# Recognition of an archaeal UPF0033 protein by a helical minibinder

The target was a UPF0033 domain-containing protein from Archaea, and the binder was an 88-residue helical miniprotein.

Target sequence, possibly one domain of the protein: MKESPHILDVRGEKCPIPIKLLRDCIKEVPENEIIHLLSDDLESKYDIPALLLRLKMPPAEIQSKEFGLLFIIVNRKV

Starting binder: HNISRREARRFIRQLQRVLGQVEDLLEEYENDPRLMLAVDELHIMQRALRRLIRVIRRDPNAVHRYRESLRNTQQFIRDLNREIARLQ

Modelled complex:
Amino acid sequence: MKESPHILDVRGEKCPIPIKLLRDCIKEVPENEIIHLLSDDLESKYDIPALLLRLKMPPAEIQSKEFGLLFIIVNRKV
Amino acid sequence: HNISRREARRFIRQLQRVLGQVEDLLEEYENDPRLMLAVDELHIMQRALRRLIRVIRRDPNAVHRYRESLRNTQQFIRDLNREIARLQ
């Protein structure tokens, strides 16, 4: 069985809560592991990339889903 | 339900007040290492608030989408000011 990514489900939360929760998650998840962030807040498509850039992390892969947006985040510095 | 232009202008003024608070905090604390995490968040909030104002100017009904965001941002600033007071 393969290990699952770390799920951070912030659906239902509005700006700026998703970025706060992501930053907390980044501190807790081991380096080089994957975070899947689930958001249905329209502002996340701007805010999540902006946070990752400020933290000097790789850009997220962003996938449109029926529930909103899935951000695939590698928890490492570039 | 449609948001009147007067109601949208009132909401924009609230966003502008919050934006001013964010800008003041950045000006004072931008280089304070004790607040480095909060400063990153303030920069993101500054951009977000400017974006929300632009969206609502073009579409007053966007107020419905952003009421919770305004409340959350106001709470974040209150919490941050409390944290700053504790550091002093």

The starting design met the target through its second and third helices. On helix 2, Ile44 lay against a largely nonpolar target patch, flanked by salt bridges from Asp40 to target Arg54 and from Arg51 to target Glu43 and Asp47. On helix 3, Tyr66 and Asn72 formed hydrogen bonds to target loops.

All structures were computer models, and the effects on binding were predicted from them rather than measured. Each mutant was built from, and compared with, the best design so far, called the template.

## Ile44Tyr + Thr73Phe

Binder Ile44 rested against target Ile19, Asp47, Ala50 and Leu51, while binder Thr73 grazed target Cys15 and Pro16. Making both aromatic brought a large predicted loss, and the binder could not be placed reliably. The rings may have needed more room than the interface offered, although either could have been responsible.

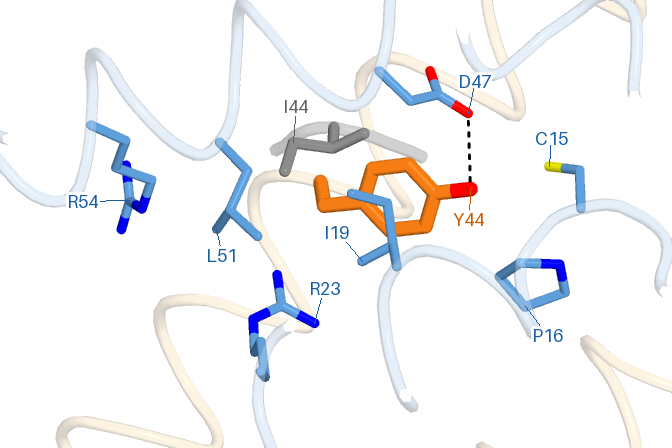
Ile44Tyr is shown with the old side chain in gray, the new one in orange, and target residues including Ile19, Asp47 and Leu51 in blue. The close-ups each come from a single predicted structure, whose polar contacts are dashed; the text follows the consensus of the predictions, so the two can differ.

## Glu41His

Binder Glu41 made only glancing contact with target Ile19, Lys20 and Arg23. The histidine mutant ranked far lower and had no dependable binding geometry. The change removed a negative charge near basic side chains and introduced a rigid ring, which may have fitted this spot poorly.

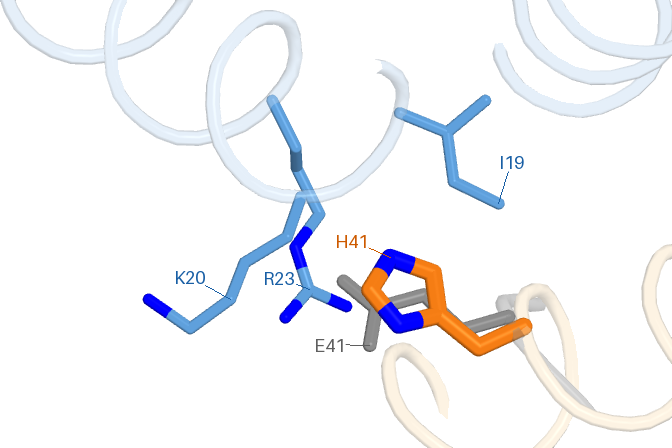
Glu41His is shown beside target Ile19, Lys20 and Arg23.

## Arg51Lys

Binder Arg51 formed salt bridges with target Glu43 and Asp47 and lay against target Tyr46. With lysine there, the design was predicted to bind far more weakly, and its position on the target became uncertain. Positive charge alone was apparently insufficient. Arginine's flat guanidinium group can spread hydrogen bonds across neighboring carboxylates, an arrangement that the shorter lysine probably could not reproduce.

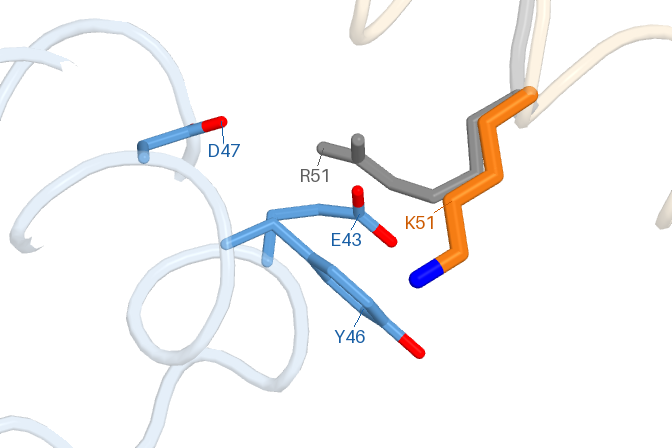
Arg51Lys is overlaid on the template's pose, with target Glu43, Tyr46 and Asp47.

## Ala48Ser

Binder Ala48 sat just within reach of target Cys15 and Asp47. Serine left the ranking essentially unchanged, and the starting design remained the template. The new side chain kept those light contacts and also brushed target Glu43, suggesting that there was room for a hydroxyl but little for it to do.

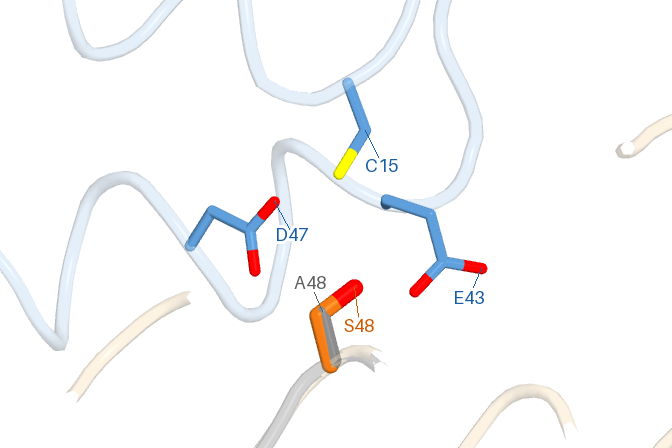
Ala48Ser is shown with target Cys15, Glu43 and Asp47.

## Ile44Gly + Arg51Tyr

This mutant altered both binder Ile44, on the patch around target Ile19 and Leu51, and binder Arg51, the partner of target Glu43 and Asp47. It ranked far below the template and yielded no trustworthy complex. Glycine offers no side chain to bury and tends to destabilize helices, while tyrosine lacks a positive charge, so both changes plausibly contributed.

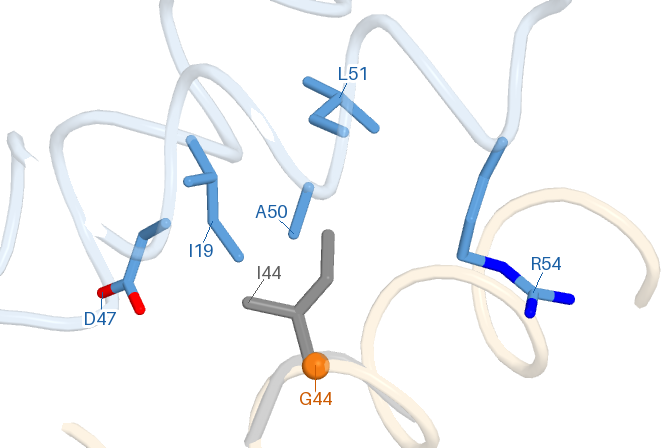
Ile44Gly is overlaid on the template's pose, near target Ile19, Asp47, Ala50 and Leu51.

## Glu41Tyr + Arg51Ile

Binder Glu41 skimmed target Ile19, Lys20 and Arg23, and binder Arg51 paired with target Glu43 and Asp47. Replacing them with tyrosine and isoleucine gave a large predicted loss, with no well-defined placement. Isoleucine cannot form salt bridges, but its share of the loss could not be separated from the tyrosine's.

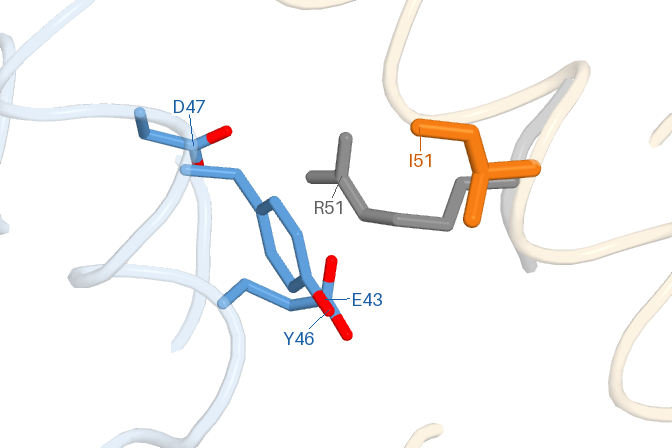
Arg51Ile is superimposed on the template's pose, beside target Glu43, Tyr46 and Asp47.

## Ile44Ser + Arg51Phe

Serine replaced the binder isoleucine that covered target Ile19, Ala50 and Leu51, and phenylalanine replaced the arginine beside target Glu43, Tyr46 and Asp47. Predicted binding was much weaker, and the model settled on no reliable arrangement. The likely trouble was mismatched chemistry, with a small polar group offered to a nonpolar patch and a hydrocarbon ring to an acidic one.

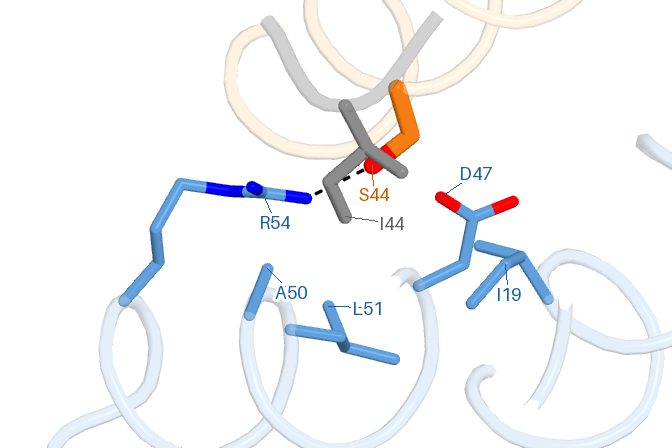
Ile44Ser is shown among target Ile19, Asp47, Ala50, Leu51 and Arg54.

## Tyr66Leu + Asn72Leu

On binder helix 3, Tyr66 was hydrogen-bonded to target Glu43, and Asn72 to the backbone of target Lys14 and Cys15 while also touching target Ile17. The double leucine mutant ranked far lower, and its interface was too uncertain to interpret. Leucine side chains cannot make hydrogen bonds, so at least one of these polar attachments probably mattered.

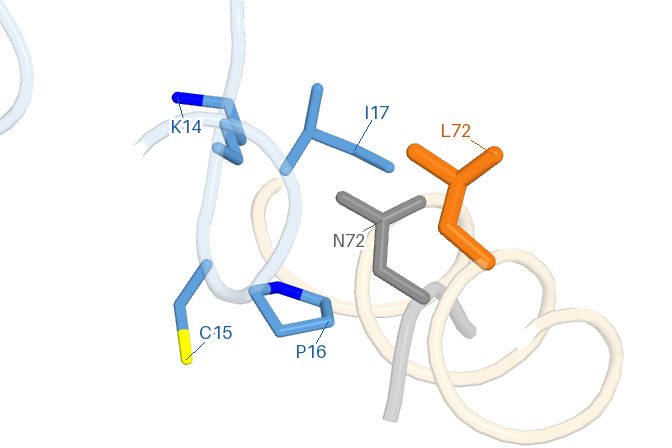
Asn72Leu is shown with target Lys14, Cys15, Pro16 and Ile17.

## Leu37Ser

Binder Leu37, on helix 2, leaned against target Arg23. Serine produced a large predicted gain, and this mutant became the template.

Ser37 still touched target Arg23, and binder Asp40 and Glu41 now lay against that arginine too, although Glu41 also came near the like charge of target Asp24. The branched leucine may have hindered the arginine's approach to the binder's acidic groups. On that reading, much of the benefit came through the neighbors of the changed residue.

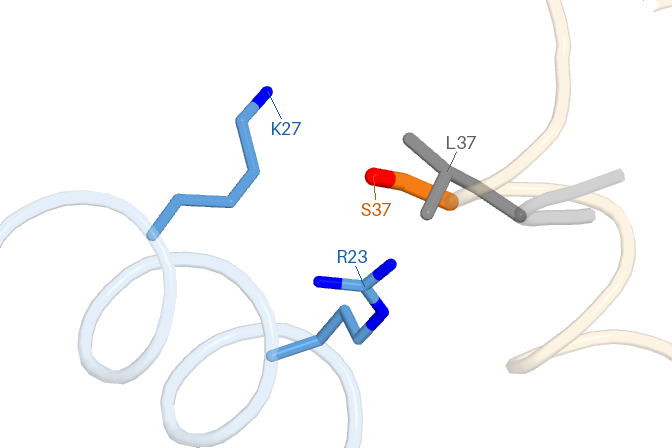
Leu37Ser is shown beside target Arg23 and Lys27.

## Glu41Tyr

In the new template, binder Glu41 contacted target Lys20 and Arg23, close to target Asp24. The tyrosine mutant ranked lower and was set aside.

Tyr41 reached target Ile19 as well as Lys20 and Arg23, and the like-charge pairing was gone. However, packing was lost between binder Asp40 and target Arg23, binder Ser69 and target Cys15, and binder Phe76 and target Lys20. The ring seemed to fit only at the expense of other contacts, consistent with the earlier histidine result.

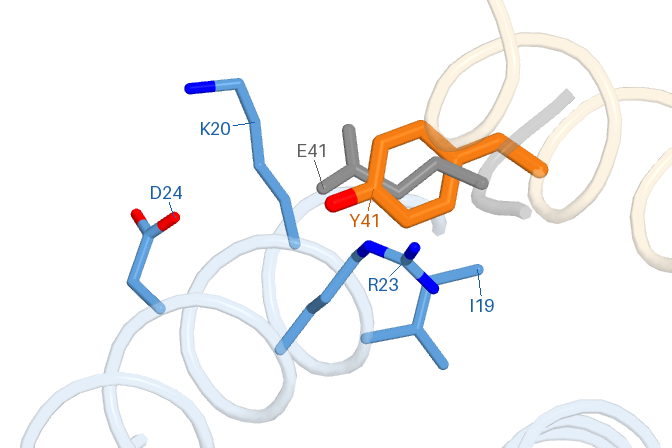
Glu41Tyr is shown with target Ile19, Lys20, Arg23 and Asp24.

## Met36Glu + His43Phe

Binder Met36 lay at the fringe of target Arg23, and binder His43 rested on target Arg54. Together the changes were predicted to tighten binding, and both were carried forward.

Glu36 remained marginal, Phe43 kept the contact with target Arg54, and binder Arg47 gained one with target Ala50. Phenylalanine may have given the target arginine a better surface to lie on, or glutamate may have added longer-range attraction to this basic region. Neither change was tested alone.

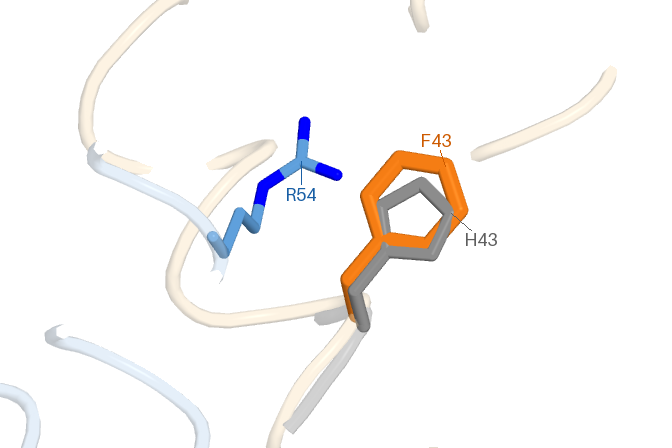
His43Phe is shown next to target Arg54.

## Phe43Tyr

This change added a hydroxyl to binder Phe43, the ring lying against target Arg54. The mutant ranked about level with the template, so phenylalanine stayed. Tyrosine made the same contact, which suggested that the ring supplied the packing and the hydroxyl added little.

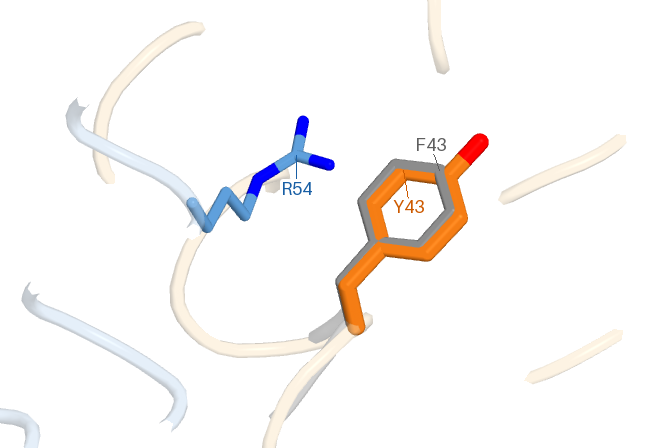
Phe43Tyr is shown with target Arg54.

## Ile44Leu + Arg51Ser

Binder Ile44 still sat among target Ile19, Asp47, Ala50 and Leu51, and binder Arg51 still bridged target Glu43 and Asp47. A large predicted loss followed their replacement by leucine and serine, and no credible complex emerged. Because leucine preserves size and nonpolar character, the missing arginine was the likelier cause, though altered branching at position 44 could also have mattered.

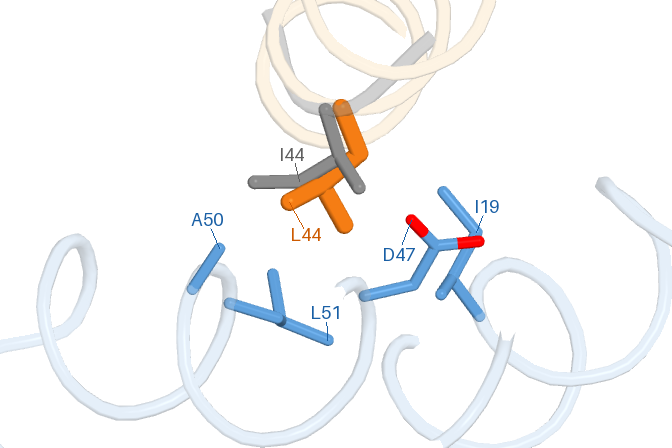
Ile44Leu is overlaid on the template's pose, with target Ile19, Asp47, Ala50 and Leu51.

## Asp40Glu + Ser69Leu

In the template, binder Asp40 formed salt bridges with target Arg23 and Arg54, and binder Ser69 was hydrogen-bonded to the backbone of target Cys15. The mutant ranked far lower and could not be positioned with confidence. Glutamate's extra methylene may have misplaced the charge, or leucine may have crowded the target loop while giving up a hydrogen bond.

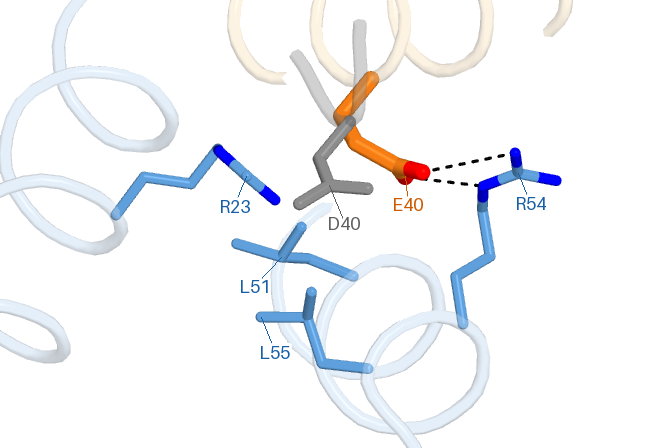
Asp40Glu is shown among target Arg23, Leu51, Arg54 and Leu55.

## Val39Gln + Asp40Asn

Binder Val39 only brushed target Arg54, whereas binder Asp40 paired with both that residue and target Arg23. With amides at both positions, the design was predicted to bind much more weakly.

Asn40 made a hydrogen bond to target Arg54, but the salt bridges were gone. Binder Glu41 no longer lay against target Arg23 or near Asp24, and binder Ser69 lost its hydrogen bond to target Cys15. Since asparagine resembles aspartate in shape, the missing charge was a likely cause, although Gln39, still peripheral, could not be excluded.

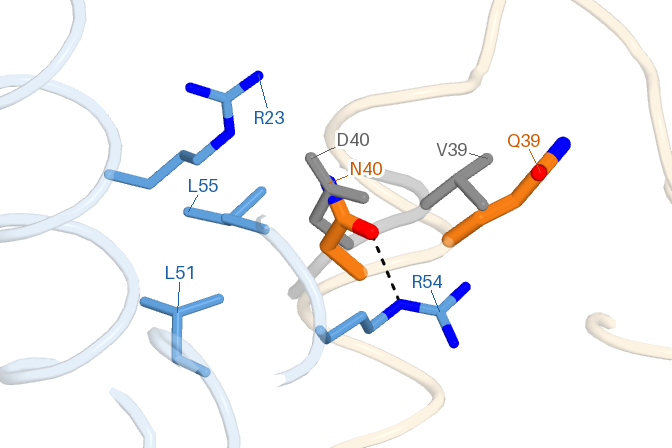
Asp40Asn and Val39Gln are shown with target Arg23, Leu51, Arg54 and Leu55.

## Glu41Val + Phe76Ile

Binder Glu41 lay against target Lys20 and Arg23 near the acidic Asp24, and binder Phe76 also touched target Lys20. This mutant ranked higher and became the template.

Val41 contacted target Ile19, Lys20 and Arg23, while Ile76 settled on target Pro16. Binder Ser37 gained a hydrogen bond to target Arg23, and binder Asp40 reached target Leu55. Valine plausibly relieved charge repulsion and added nonpolar contact without the bulk of a ring, but the gain belonged to the pair.

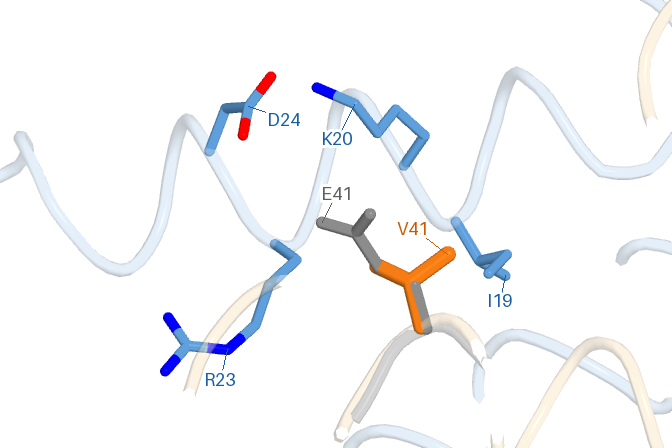
Glu41Val is shown beside target Ile19, Lys20, Arg23 and Asp24.

## Ser37Met + Phe43Met

Binder Ser37 was hydrogen-bonded to target Arg23, and binder Phe43 lay along target Arg54. Methionine at both sites made no appreciable difference to predicted binding, and the template was kept.

Met37 gave up the hydrogen bond but touched target Arg23, Asp24 and Lys27. Met43 stayed on target Arg54, and binder Ile76 picked up target Lys20. Broader packing may have offset the lost bond, or the changes may have cancelled each other. The result hinted that leucine's drawback at position 37 had been its branched shape more than its size.

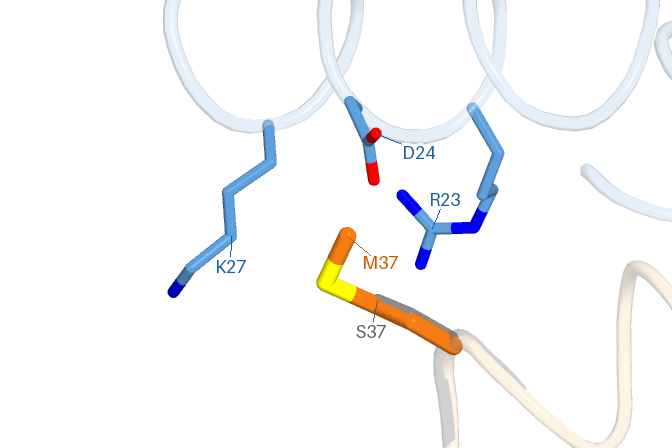
Ser37Met is shown with target Arg23, Asp24 and Lys27.

## The final design and what the target wants

The best design was the Glu41Val + Phe76Ile mutant, which also carried Leu37Ser and Met36Glu + His43Phe. It ranked far higher than the start, and its interface was predicted with confidence.

Final binder: HNISRREARRFIRQLQRVLGQVEDLLEEYENDPRLESAVDVLFIMQRALRRLIRVIRRDPNAVHRYRESLRNTQQIIRDLNREIARLQ

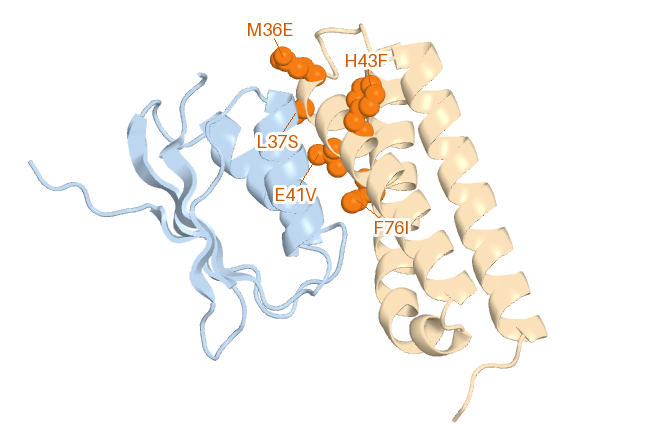
The final complex is shown with the target in pale blue, the binder in pale orange, and side chains that differ from the start as orange spheres.

The predictions favored a helix with a nonpolar center between opposite charges. Binder Ile44 covered the patch of target Ile19, Ala50 and Leu51, with Asp40 engaging target Arg23 and Arg54 on one side and Arg51 engaging target Glu43 and Asp47 on the other. Every mutant altering these binder positions ranked far lower. The evidence was clearest for Arg51, since the others were changed only in pairs.

Around this core, the predictions favored serine over leucine at binder position 37, and valine at 41 together with isoleucine at 76. Phenylalanine at 43 was favored together with glutamate at 36. Tyrosine at 43 did about as well, as did methionines at both 37 and 43, and position 48 accepted alanine or serine. On helix 3, paired changes supported keeping Tyr66, Ser69 and Asn72 as hydrogen-bonding partners for the target's loops.

The models disfavored rings at binder position 41, leucines in place of the polar contacts on helix 3, and replacements of the salt-bridging residues, even one as mild as lysine for Arg51.